# Reading the interface between a minibinder and a PIN domain

An aspartate stood out at this binding site, perched in a loop just ahead of a strand and paired with arginines from the binder. It belonged to the target, a bacterial PIN domain-containing protein.

Target sequence: MALKLLVDTNIIIYHANGDQTLSNYLDKNHIHVSVFSEMELLSYSKITVQEEILLKEYLNAVTIIGFTDQLKNRAIELRRKFNLKLLDAIIAATSLEYGYTFFTADEDFRKIDNFDFVLYKR

Starting minibinder, 69 residues: QPYLEIIGSDARYAFYRDDGKYILRNLETDETYPVDDAASVKIERSDDASYVRFRSNGKIRYLPLREDQ

That aspartate was D116. Beside it, target residues F117 to K121 paired backbone to backbone with the binder's first strand, while target helices contributed Y25 and R110. All structures and binding outcomes described here were predicted by computation, and none came from an assay. Each round mutated the best design so far, called the reference, and was compared with it.

## The paired strands

Round 1 combined P2D and I6K. Binder P2, in the opening loop, had rested on target Y120, and I6, in the first strand, on target V118. The predicted effect was strongly negative. The variant could not be placed reliably on the target, so its contacts were unknown. Charges probably suited these nonpolar surfaces poorly, though neither mutation was tested alone.

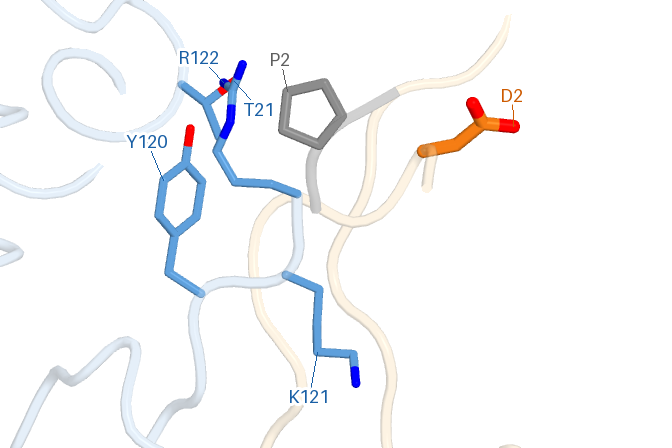
P2D laid onto the earlier design's pose, with the old side chain in gray, the new one in orange, and target T21, Y120, K121 and R122 in blue. Here and below, any dashes link polar atoms that lie close in one sampled model; the discussion ignores those that don't recur across predictions.

Round 2 made I7F and V41S. In the first strand, binder I7 had touched target R110, F117 and L119, while loop residue V41 had packed against target Y25 and hydrogen-bonded to it through the backbone. The pair was predicted to destabilize the complex greatly. F7 kept the same partners, but S41 left Y25, and binder R66 lost its salt bridge to target D116. Losing Y25 was one plausible cause, and extra bulk at position 7 another.

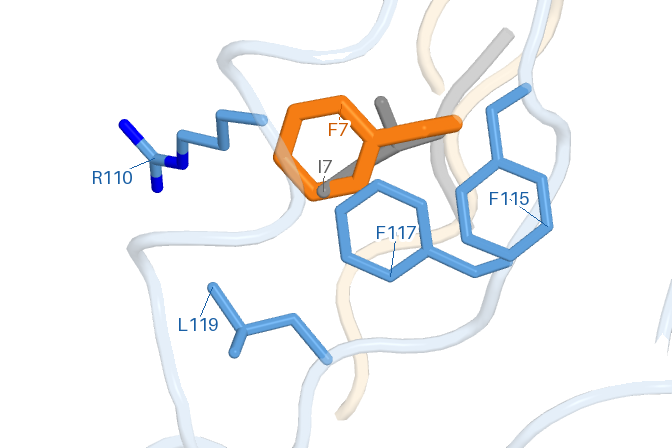
I7F beside target R110, F115, F117 and L119.

Round 3 tried I7V alone, shortening the side chain that had reached target R110, F117 and L119. The predicted effect was positive, and the variant became the reference. V7 kept its packing and backbone hydrogen bond with F117 but gave up the other partners, and hydrogen bonds to target T101 and S95 disappeared elsewhere. These losses did not explain the gain; perhaps the smaller, strand-favoring valine fitted more easily.

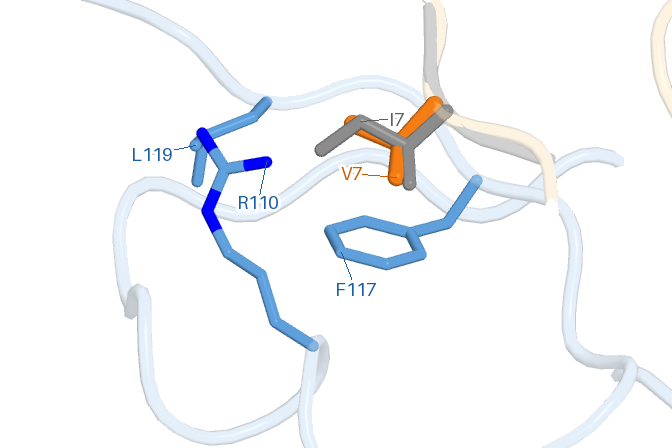
I7V beside target R110, F117 and L119.

Round 4 put an amide in place of that valine on target F117, through V7N. This was predicted to destabilize the complex, so valine stayed. N7 retained the F117 contacts and even added a hydrogen bond to target R110. That bond may not have repaid the cost of partly burying a polar residue with little preference for strands.

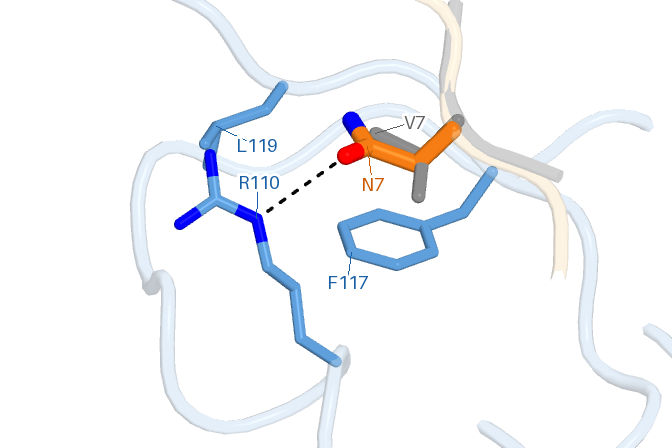
V7N with target R110, F117 and L119.

## The flanking loops and polar rim

Round 5 introduced A38S and K42H. Binder A38, in a loop, had lain against target N24, and K42, in the fifth strand, against target L3. Together the mutations were predicted to stabilize the complex, and both were carried forward. S38 hydrogen-bonded to the backbone of N24, while H42 stayed on L3. Either the new bond or a less charged neighbor for the leucine could have helped.

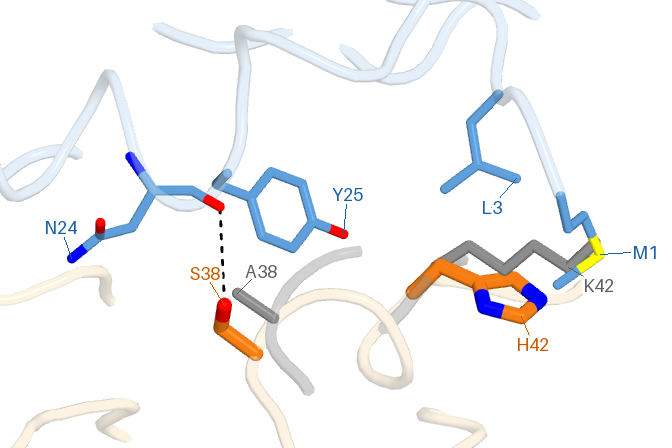
K42H and A38S near target M1, L3, N24 and Y25.

Round 6 paired Y3Q with R12T. Binder Y3, in the first strand, had packed along target K121 and shared a backbone hydrogen bond with it; R12, in the second, had sat near the like charge of target R110. The predicted effect was large and negative. Q3 kept only the backbone bond, and T12 made no lasting contact. Binder E5 gained a salt bridge to K121, evidently without compensating. Losing the aromatic ring along the lysine seemed the likelier cause, although T12 could have contributed.

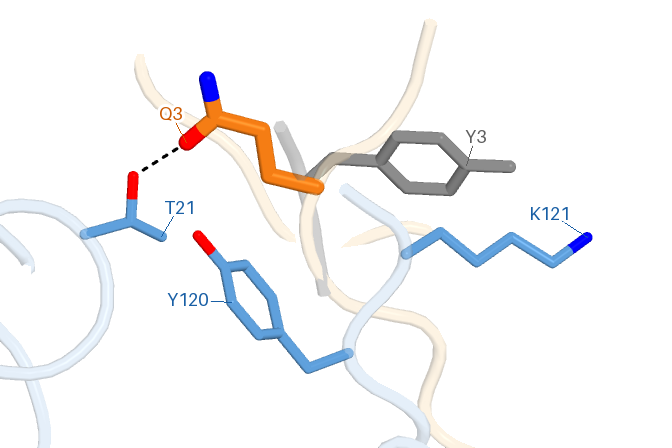
Y3Q near target T21, Y120 and K121.

Round 7 made D37P at a binder loop position with no lasting target contact. Predicted stability was essentially unchanged, and the reference stood. P37 also stayed clear of the target, while neighboring S38 lost its bond to target N24, suggesting that this bond was worth little by itself.

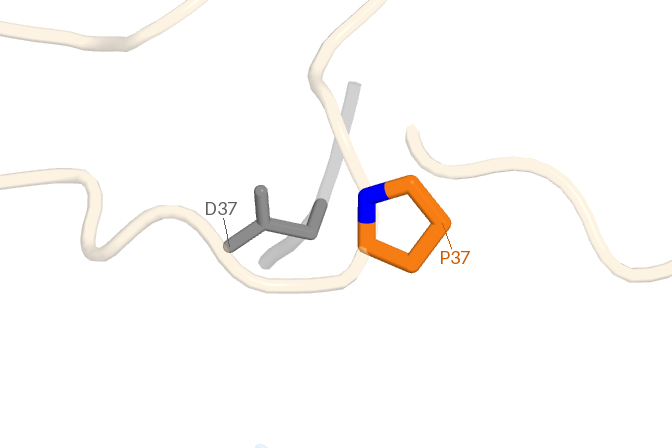
D37P, with no target residue near enough to be drawn.

Round 8 combined E5D and S50Y. Binder E5 had formed a salt bridge with target R110 and a backbone bond with L119, while S50, in the sixth strand, had hydrogen-bonded to target D116. Severe destabilization was predicted. D5 preserved both interactions, but Y50 merely leaned on D116, and binder R45 lost its salt bridge there. Bonds to target Y25 and the N114 backbone went too. The bulky ring may have disrupted the polar network around D116, though the shorter acid could also have pulled the binder out of position.

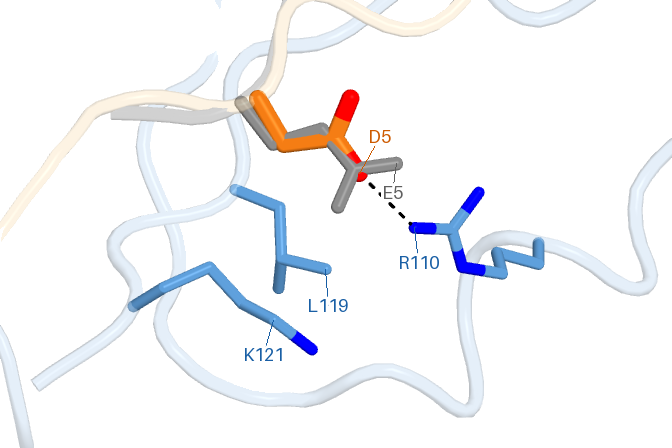
E5D with target R110, L119 and K121.

Round 9 tested D68P in the binder's tail, where the aspartate had only grazed target N114. The predicted effect was neutral, and the reference was retained. P68 had no lasting target contact, consistent with a position contributing little.

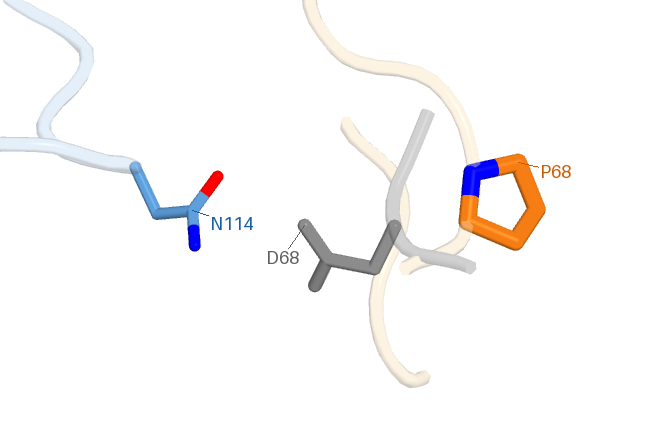
D68P near target N114.

Round 10 made R12S and D68S, replacing the arginine near target R110 and the aspartate that brushed target N114. The prediction hardly moved, and neither was kept. Neither serine engaged the target. Relieving the like-charge pairing apparently offered little, and the tolerance for losing R12 pointed further toward Y3Q as the trouble in round 6.

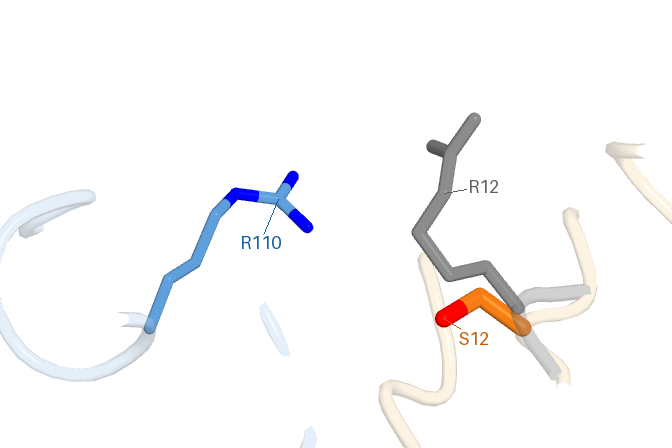
R12S near target R110.

## The surface around target T101 and D116

Round 11 brought I43T and R53F. Binder I43, in the fifth strand, had packed against target D116 and F117; R53, in the sixth, had no regular target partner. The predicted effect was negative. T43 traded that packing for hydrogen bonds to target T101, F53 stayed off the target, and binder R66 lost its salt bridge to D116. The new bonds probably failed to replace the nonpolar contact, although an effect of R53F on the binder itself remained possible.

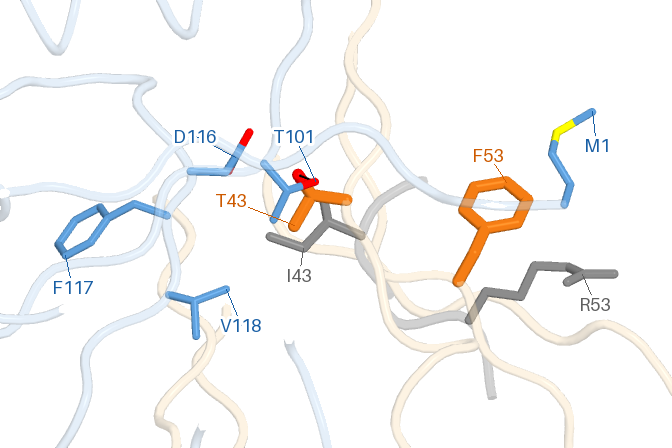
I43T and R53F with target M1, T101, D116, F117 and V118.

Round 12 joined I43V, at the same contact with target D116 and F117, to R66Y. Binder R66, in the seventh strand, had touched target N114 and formed a salt bridge with D116. These mutations were predicted to destabilize the complex. V43 rested only on target T101, and Y66 only on N114. Shorter reach at position 43, the missing charge at 66, or both could have been responsible.

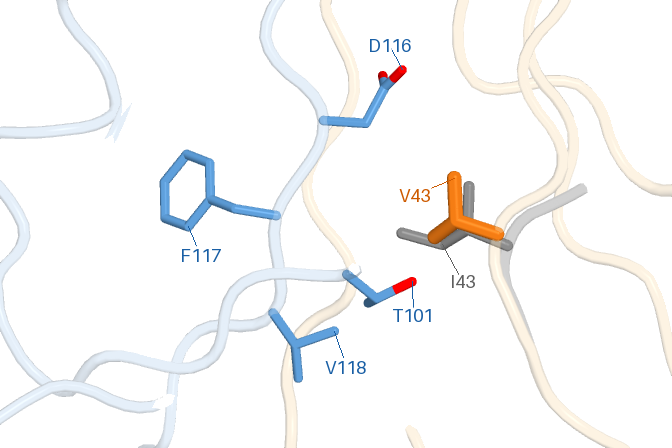
I43V among target T101, D116, F117 and V118.

Round 13 combined L4V and I43E. Binder L4 had nestled among target T21, Y25, F103, V118 and Y120, while I43 had covered D116 and F117. A strongly negative effect was predicted. V4 reached only V118 and Y120. E43 hydrogen-bonded to target T101 but brought negative charge close to D116, which lost its salt bridge with binder R45. An underfilled hydrophobic pocket and charge repulsion were both likely costs.

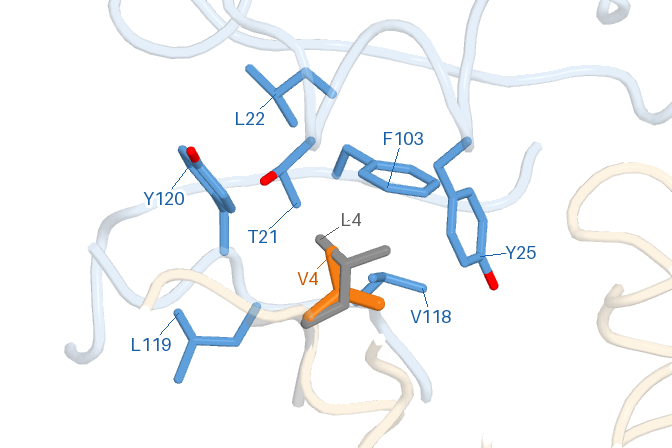
L4V among target residues including Y25, F103, V118 and Y120.

## The first strand between target R110 and Y25

Round 14 made E5W alone, replacing the binder glutamate that paired with target R110. It was predicted to destabilize the complex severely. W5 kept the backbone bond to target L119 and lay against K121, but the salt bridge was gone, as were several polar links to target Y25, N114 and D116. Aromatic packing appeared to be a poor substitute for an acid facing the arginine.

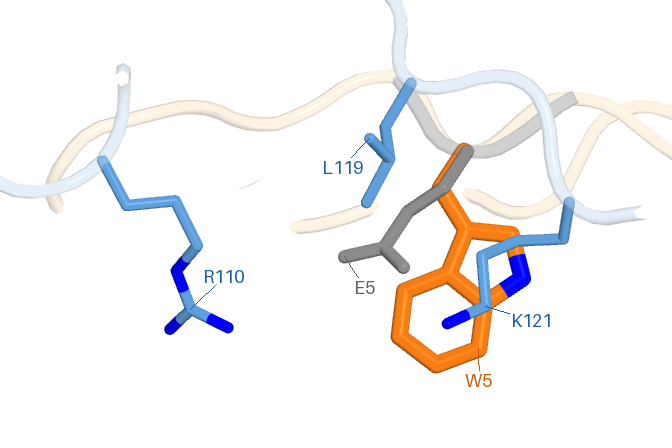
E5W with target R110, L119 and K121.

Round 15 paired I6F with D68P. In the reference, binder I6 had only skimmed target F117, and D68 had lightly touched target N114. The predicted effect was positive, and both mutations entered the reference. F6 packed against target Y25 and V118, while P68 remained free of the target. Because D68P alone had been neutral, the gain most likely came from the larger ring spanning this hydrophobic patch.

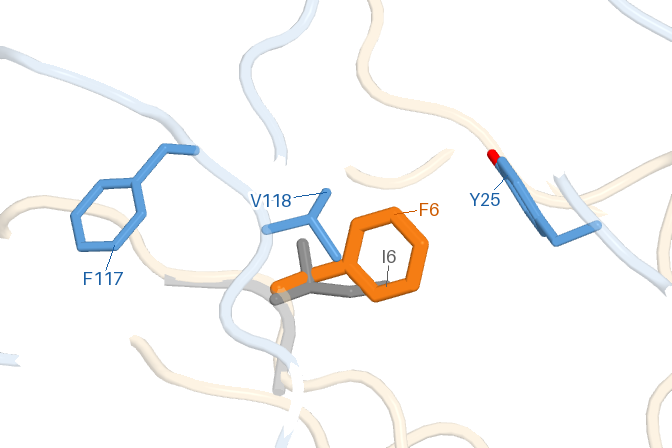
I6F beside target Y25, F117 and V118.

Round 16 made F15A and L65A, in the binder's second and seventh strands. F15 had made only glancing contact with target Y25, and L65 with target D116. The pair was predicted to destabilize the complex and was dropped. Neither alanine held a target contact, and binder S9 lost a hydrogen bond to target N114. Such small changes explained the result poorly; the larger side chains may have supported the binder's own fold.

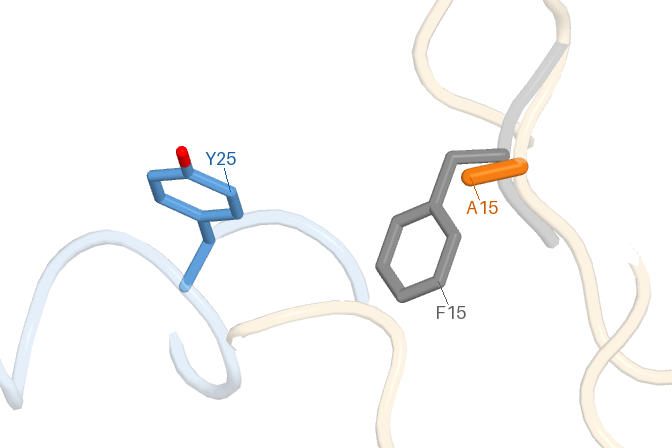
F15A near target Y25.

## The interface as a whole

The best design came from round 15 and carried I6F, I7V, A38S, K42H and D68P. Its complex was predicted to be far more stable than the starting one, and its interface was modelled with confidence.

Final sequence: QPYLEFVGSDARYAFYRDDGKYILRNLETDETYPVDDSASVHIERSDDASYVRFRSNGKIRYLPLREPQ

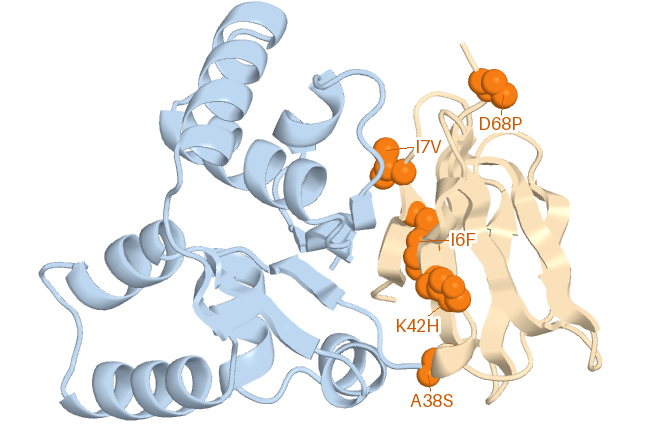
The whole final complex, with the target in pale blue, the binder in pale orange, and side chains that differ from the start as orange spheres.

The predictions favored a binder strand paired with target F117 to K121. Along it, the clearest preferences were glutamate at position 5 facing target R110, phenylalanine at 6 over Y25 and V118, and a compact valine at 7 against F117. Paired mutations suggested, less firmly, keeping an aromatic residue at binder position 3, leucine at 4, valine at 41 and isoleucine at 43. Around target D116, the favored designs retained the charged and hydrogen-bonding side chains of binder R45, S50 and R66, whereas positions 12, 37 and 68 tolerated some change.

The predictions disfavored variants that put charge on the hydrophobic patch, set an acid or a bulky ring beside target D116, removed the acid facing R110, or trimmed binder F15 and L65 together. New hydrogen bonds at binder positions 7 and 43 did not appear to substitute for a nonpolar side chain of suitable size.